Researcher: The starting design is a nanobody against a YopX family protein from Streptococcus, with each chain numbered sequentially.

Target: MTIPKFRAWFKQGSKMVNVATIDFLEKEVKSHANVMYSFDEIELMQSTGLVDENGKEVFEGDIVKLFDKDLYVVEWSSQEASYKLIPVDKQWSDCYFSNYENITKIIEVIGNVWENQELVEED

Starting design: QVQLQESGGGLEQPGGSLRLSCATSGVNFDIFFMGWYRQAPGKQRELVATFFYNGRTEYADFVEGRFTISRDNAKNTVYLQMNGLRPEDTAVYYCHAFVRDLELRAIVEYWGQGTQVTVSS

Backbone model:
């Protein structure tokens, strides 16, 4: 059994925090520093449960580099019930994790869409 | 499109050696890594060895230094040198390539048809 892990982007403070608890009744999270955030103040992100080629844990919203070349964003697809990599270059196809046995051997986390918006801006 | 062709399998005695080859063919692709998997009857397919584009190699623990993966300078063929063969190495060995396919504009895993390795008990 894999225990899910989460992080949260605190929107007003432009800060990523590691989530220690989630209270669904009160609609809030608590960081490991004992700071409370309401769901309205954050974007909550789940770990994919996978690590990249360097052993760094991969979360929703991460920006990954494939084979030192192409950038992709990690996103959950409810339609496919799978995490996927959305290419920054939209001429390329999405990569669904469920379609591959070895996708983590070719990805390296280099940032995320909240802290590193410049890496994924096309316009 | 990319095609993989294995060769080099066969029957061998314990302690013997075999060399598997996997040739790639096709155009307009970049290979991230190639490798070998094996599957014995009634068992799950398992990784044996991987050769990455930058020359790094990885081996499963059960290899115990007996197998060596390599690639020729033309990057069209990878080899698996299998020494010290044991009966438990008996399996179908599959070549595998993880590629950036420029014609499909997609990341694709390609698999060979498999080659049988049998080590007598």
């Amino acid at each position: 059994m894999t225990i899910p892990k989460f992080r949260a982007w605190f929107k007003q403070g432009s800060k990523m925090v590691n989530v220690a608890t989630i209270d669904f009744l009160e609609k809030e999270v608590k960081s490991h520093a004992n700071v409370m955030y309401s769901f309205d103040e954050i974007e909550l992100m789940q770990s994919t449960g996978l690590v990249d080629e360097n052993g760094k844990e991969v979360f929703e919203g991460d920006i990954v580099k494939l084979f030192d070349k192409d950038l992709y964003v990690v996103e959950w697809s409810s339609q496919e019930a799978s995490y996927k990599l959305i290419p920054v270059d939209k001429q390329w196809s999405d990569c669904y994790f469920s379609n591959y046995e070895n996708i983590t051997k070719i990805i390296e986390v280099i940032g995320n869409v909240w802290e590193n918006q410049e890496l994924v801006e096309e316009d | 499109q990319v095609q993989l062709q294995e060769s080099g399998g066969g029957l061998e005695q314990p302690g013997g050696s075999l060399r598997l080859s996997c040739a790639t063919s096709g155009v307009n692709f970049d290979i991230f890594f190639m490798g070998w998997y094996r599957q014995a009857p009634g068992k799950q397919r398992e990784l044996v060895a991987t050769f990455f584009y930058n020359g790094r190699t990885e081996y499963a623990d059960f290899v115990e230094g007996r197998f060596t993966i390599s690639r020729d300078n033309a990057k069209n063929t990878v080899y698996l040198q299998m020494n010290g063969l044991r009966p438990e190495d008996t399996a179908v060995y599959y070549c595998h390539a993880f590629v950036r396919d420029l014609e499909l504009r997609a990341i694709v895993e390609y698999w060979g048809q498999g080659t049988q390795v049998t080590v007598s008990s």

How does it sit?

Modeller: All structures and outcomes here are predictions from a structural model, plausible but unverified by measurement. In CDR3, F98 and I107 meet a hydrophobic target patch that includes L66, Y100, I103 and I106. Binder R100 forms a salt bridge with target D70, R105 runs along the target's Q91–S93 loop, and E109 reaches target E101. From the other loops, F32 and Y53 touch target F67, while F33 and F52 lie against the helix bearing target K105.

Researcher: Up, down or flat: predicted binding after Y53→V/D101→L?

Modeller: Far down. Binder Y53 in CDR2 rested against target F67, and D101 in CDR3 only grazed target W92. The variant has no reliable pose, so neither mutation can be singled out. The parent stays.

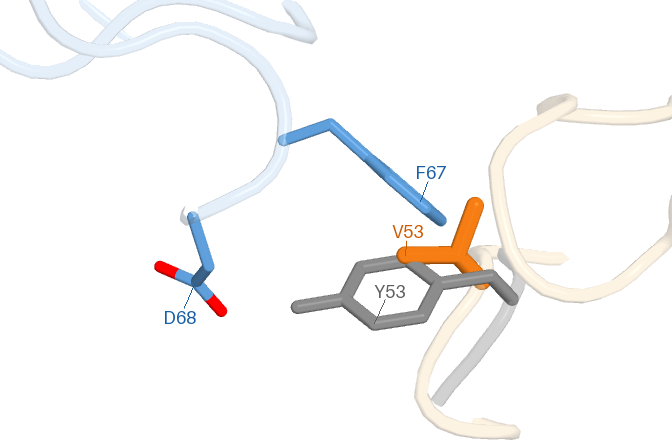
Y53→V overlaid on the parent's pose near target F67 and D68, with the old side chain gray, the new one orange and target residues blue. Here and below, any dashes link polar atoms that lie close in one sampled model; the text counts only contacts that most of the models share.

Researcher: F32→Y/D101→N/V108→I: keep or toss, on predicted binding?

Modeller: Either; it is about the same, so the parent stays. Tyrosine keeps the ring's contacts with target F67 and I106. The other two side chains remain peripheral, brushing target W92 and Y100 as before.

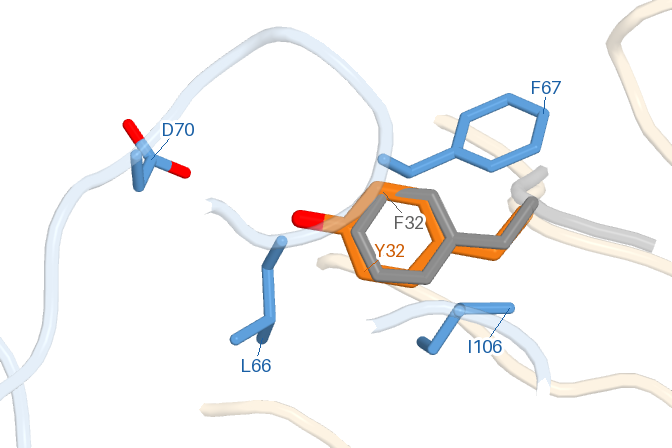
F32→Y beside target L66, F67, D70 and I106.

Researcher: Is predicted binding preserved, improved or reduced following D30→E/T50→N/D101→M?

Modeller: Sharply reduced, with no dependable pose. Binder D30 had a salt bridge to target K69, while T50 and D101 hardly reached the target. Both hydrophobic replacements of D101 accompany large drops and asparagine does not, so the loop may prefer a small polar residue there, though other mutations cloud this.

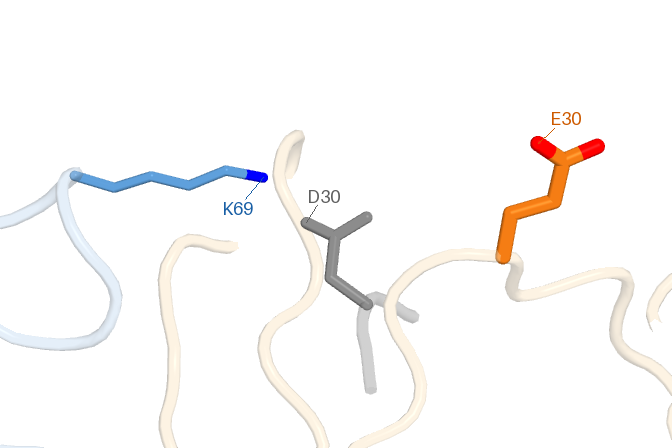
D30→E overlaid on the parent's pose near target K69.

Researcher: Which way is binding predicted to go after F32→Y/F33→L/F98→W?

Modeller: Roughly flat. Binder Y32 adds contact with target L66 and a hydrogen bond to D70. But L33 loses target K105, and W98 retains only I103 from the phenylalanine's broad footprint. Gains and losses may cancel, and the parent stands.

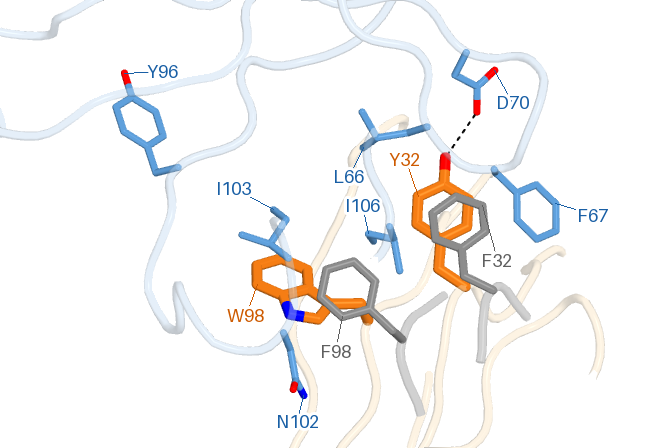
F98→W/F32→Y among target L66, F67, D70, Y96, N102, I103 and I106.

Researcher: Keep or toss F98→L/I107→L, going by the prediction?

Modeller: Either; little changes, and the parent remains. Binder L98 touches just target Y100. L107 loses target L66 but retains C95, Y100 and the backbone hydrogen bond. Both side chains are still hydrophobic, which may be enough for this patch.

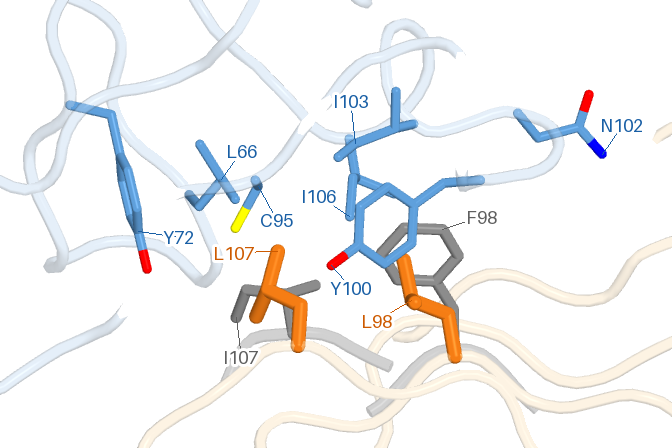
I107→L/F98→L among target L66, Y72, C95, Y100, N102, I103 and I106.

Researcher: Does N28→D/E109→Q preserve, improve or reduce modelled binding?

Modeller: It roughly preserves it, leaving the parent in place. Binder position 28 makes no lasting contact either way. Q109 stays against target Y100, and its hydrogen bond goes to the backbone of target N99 instead of E101.

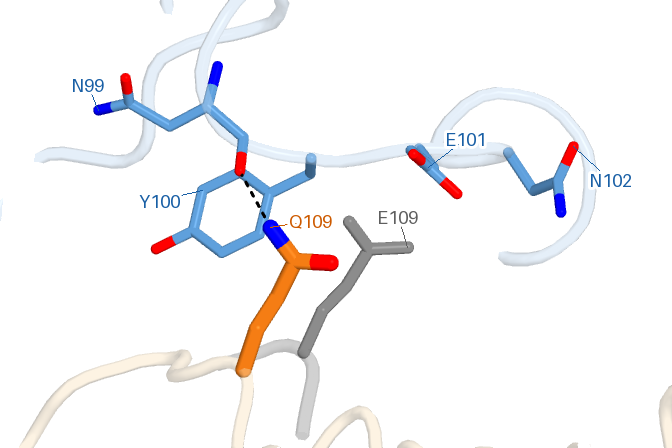
E109→Q beside target N99, Y100, E101 and N102.

Researcher: Up, down or flat in the model after L102→G/L104→F?

Modeller: About flat, so neither is adopted. Glycine gives up most of the leucine's contact with target W92, and F104 only skims target S93, as L104 did. These CDR3 side chains seem to contribute little.

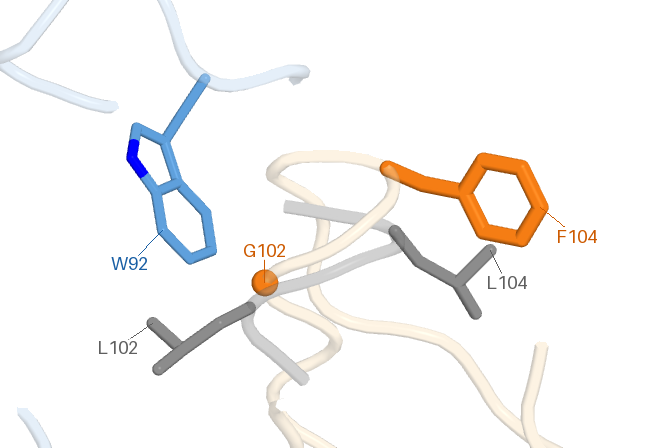
L102→G/L104→F near target W92.

Researcher: R100→S/I107→T: keep or toss, by expected binding?

Modeller: Toss; it is much worse, and no pose is convincing. Serine is too short and uncharged to replace the arginine's salt bridge to target D70. Threonine brings a hydroxyl to where isoleucine met target L66, C95 and Y100. Either could be costly.

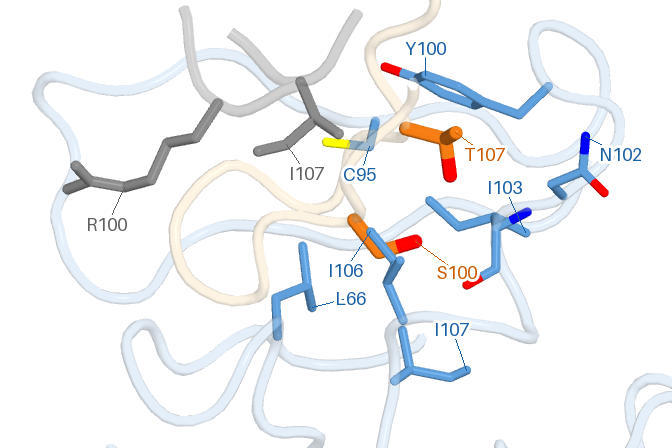
I107→T/R100→S overlaid on the parent's pose near target L66, C95, Y100, N102, I103, I106 and I107.

Researcher: Is predicted binding preserved, improved or reduced with Y53→N/F98→G?

Modeller: Greatly reduced, without a trustworthy pose. Binder Y53 lay against target F67, and F98 against target Y100, N102, I103 and I106. Since designs with leucine or tryptophan at 98 hold up, removing that side chain is a plausible cause, but Y53→N may share the blame.

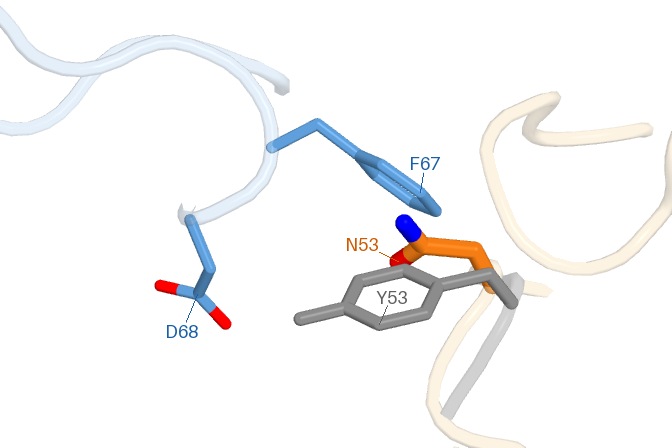
Y53→N overlaid on the parent's pose near target F67 and D68.

Researcher: Up, down or flat: computed binding after E109→A?

Modeller: Essentially flat, and the parent stays. Alanine still touches target Y100 but loses target E101, including the hydrogen bond to its backbone. That bond may merely offset the cost of placing two glutamates together.

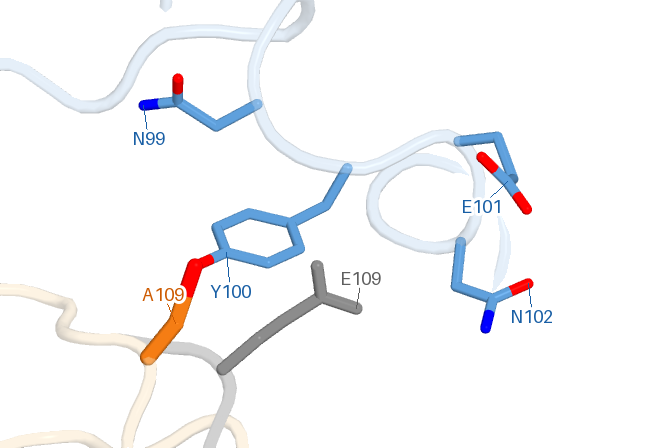
E109→A beside target N99, Y100, E101 and N102.

Researcher: Does the prediction say keep or toss for D30→V?

Modeller: Either; it is about level, so the parent holds. The CDR1 salt bridge to target K69 disappears, and valine finds no regular partner. That charge pair seems dispensable, perhaps because water competes for it.

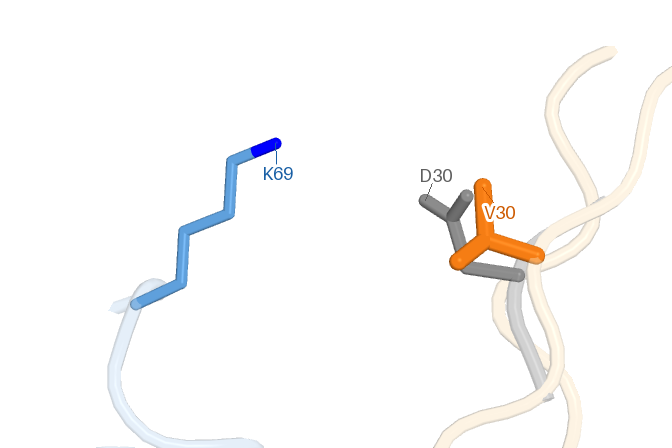
D30→V near target K69.

Researcher: Following F32→P/I107→L, is modelled binding preserved, improved or reduced?

Modeller: Improved, and this becomes the parent. Binder P32 keeps target F67 but loses I106. L107 trades target L66 for F67 while keeping C95, Y100 and its backbone hydrogen bond. Proline may stiffen CDR1, but the contacts don't explain the gain, and neither mutation is isolated.

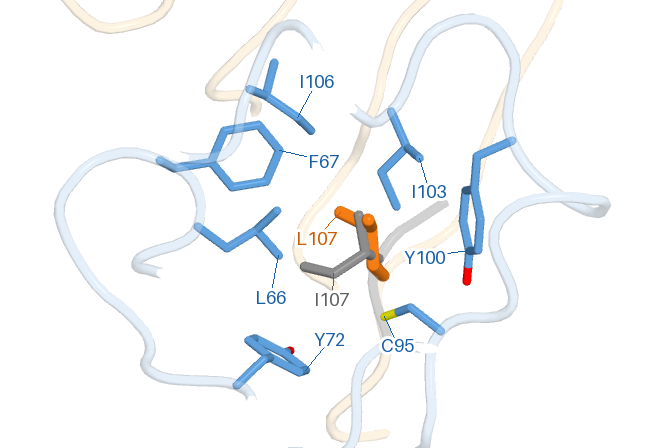
I107→L among target L66, F67, Y72, C95, Y100, I103 and I106.

Researcher: Up, down or flat for predicted binding with E109→Q on this parent?

Modeller: Up, giving a new parent. Binder Q109 hydrogen-bonds to the backbone of both target N99 and E101, where glutamate reached only E101. Binder H96 also gains contact with target E101. A neutral amide can donate hydrogen bonds and avoids charge repulsion, which probably helps. It brought no gain alongside N28→D on the starting design, so context seems to matter.

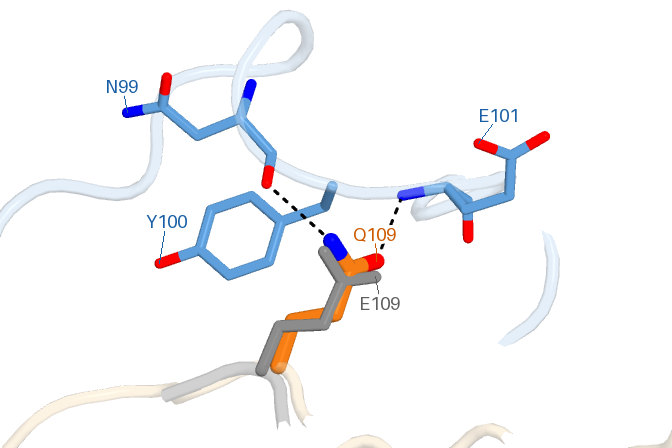
E109→Q beside target N99, Y100 and E101.

Researcher: R100→D/L104→P/L107→F: keep or toss, on modelled binding?

Modeller: Toss; it falls a long way, with no credible pose. Aspartate would face target D70 with a like charge instead of a salt bridge. Phenylalanine may crowd the pocket L107 fills among target L66, F67, C95, Y100, I103 and I106. L104 had no stable contact, but proline could bend the loop. These effects can't be separated.

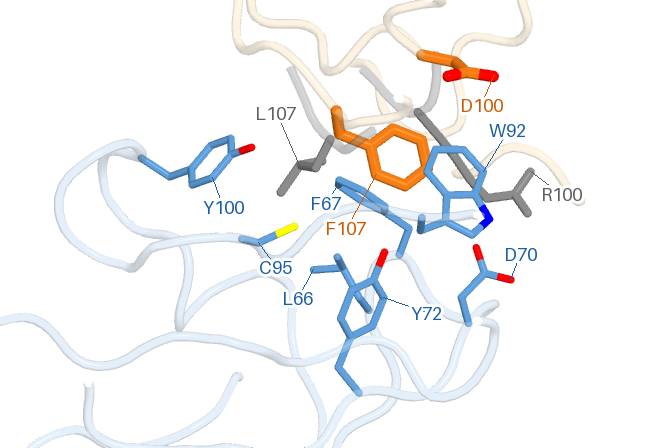
L107→F/R100→D overlaid on the parent's pose near target L66, F67, D70, Y72, W92, C95 and Y100.

Researcher: Is binding expected to be preserved, improved or reduced following F33→Y/L107→Q?

Modeller: Heavily reduced. Binder Y33 keeps target F67 but loses I106. Q107 gains hydrogen bonds to target D70 and Y72, yet its side chain leaves Y100, I103 and I106. Polar bonds may be poor compensation for that hydrophobic contact, though F33→Y could contribute too.

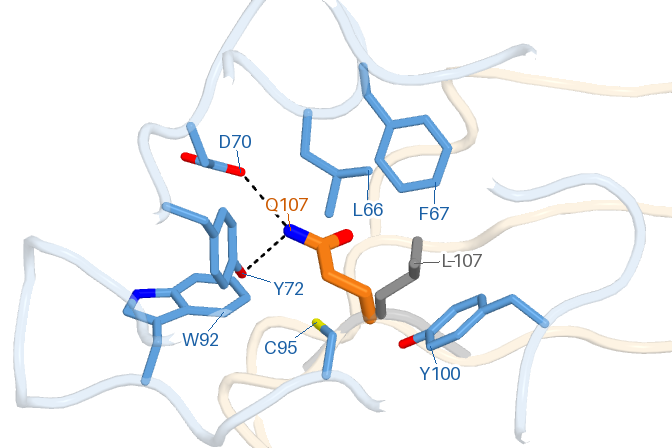
L107→Q among target L66, F67, D70, Y72, W92, C95 and Y100.

Researcher: Up, down or flat in the prediction after F33→L/Y53→E/F98→L?

Modeller: Up, and all three pass into the new parent. Binder L33 swaps target F67 for N102 and keeps I106. Binder E53 keeps target F67 but drops the tyrosine's contacts with target E53 and D68. L98 narrows to target Y100 and I103. Meanwhile binder D30 and P32 settle against target F67, and P32 also reaches I106. Smaller side chains may let CDR1 sit closer, but no single mutation can take the credit.

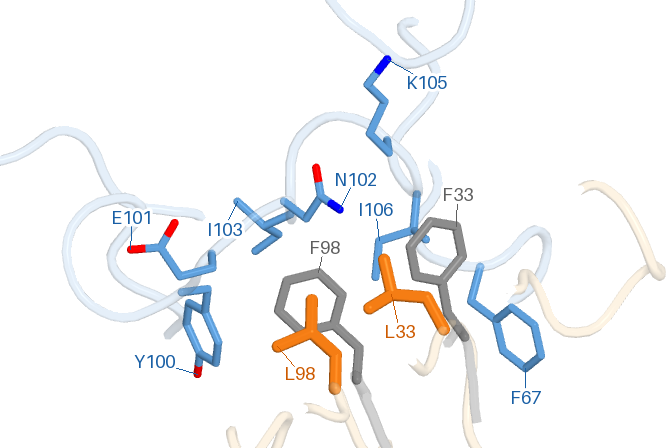
F98→L/F33→L among target F67, Y100, E101, N102, I103, K105 and I106.

Researcher: Keep or toss R105→G, as predicted?

Modeller: Either; it is much the same, and the parent stays. The arginine's hydrogen bond to target Q91 and its contacts with Q91 and W92 vanish, but backbone pairing with target S93 survives. The main chain seems to do the useful work here.

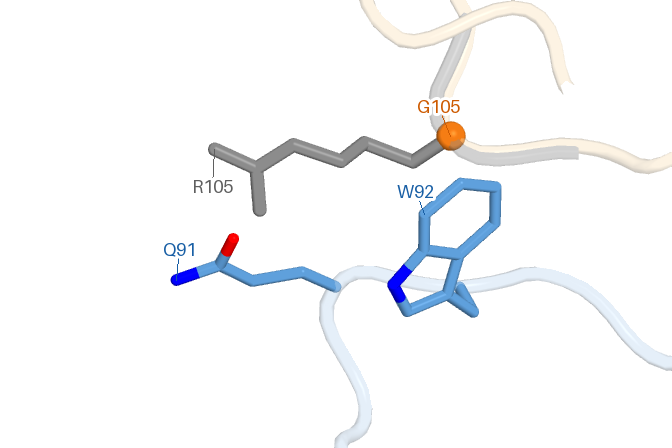
R105→G beside target Q91 and W92.

Researcher: Does D30→E preserve, improve or reduce predicted binding?

Modeller: It about preserves it, so the parent is retained. The longer side chain still touches target F67 and adds a salt bridge to K69. As with valine, that bridge seems to make little difference.

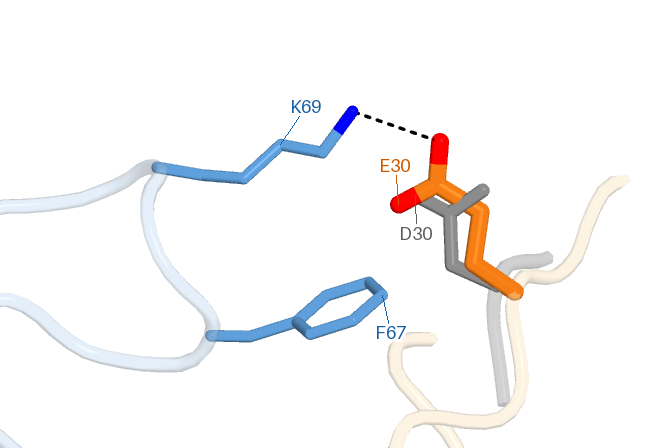
D30→E beside target F67 and K69.

Researcher: Which design is best overall?

Modeller: The one carrying F32→P/F33→L/Y53→E/F98→L/I107→L/E109→Q. It is predicted to bind far better than the start, with a confidently modelled interface.

Its sequence: QVQLQESGGGLEQPGGSLRLSCATSGVNFDIPLMGWYRQAPGKQRELVATFFENGRTEYADFVEGRFTISRDNAKNTVYLQMNGLRPEDTAVYYCHALVRDLELRALVQYWGQGTQVTVSS

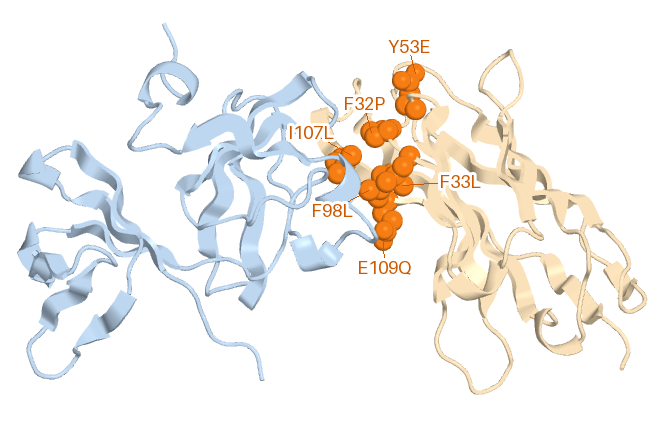
The whole final complex, with the target pale blue, the binder pale orange and side chains that differ from the start as orange spheres.

Researcher: What does this target want from a binder?

Modeller: The predictions favor compact hydrophobic side chains over its L66, F67, Y100, I103 and I106. That means leucine or isoleucine at binder 107 and leucine at 98, although aromatics are tolerated at 98. The best design backs these with P32 and L33, and sets binder E53 against target F67.

Around that core, they favor arginine at binder 100 facing target D70, glutamine at 109 bonding to the backbone of target N99 and E101, and main-chain pairing between binder 105 and target S93. The side chains at binder 30, 102 and 105 appear to matter less.

They suggest avoiding polar or aromatic residues at binder 107, loss of R100, glycine at 98, hydrophobic residues at 101, and valine or asparagine at 53. Each of those appears only alongside other mutations, so these warnings are inferences.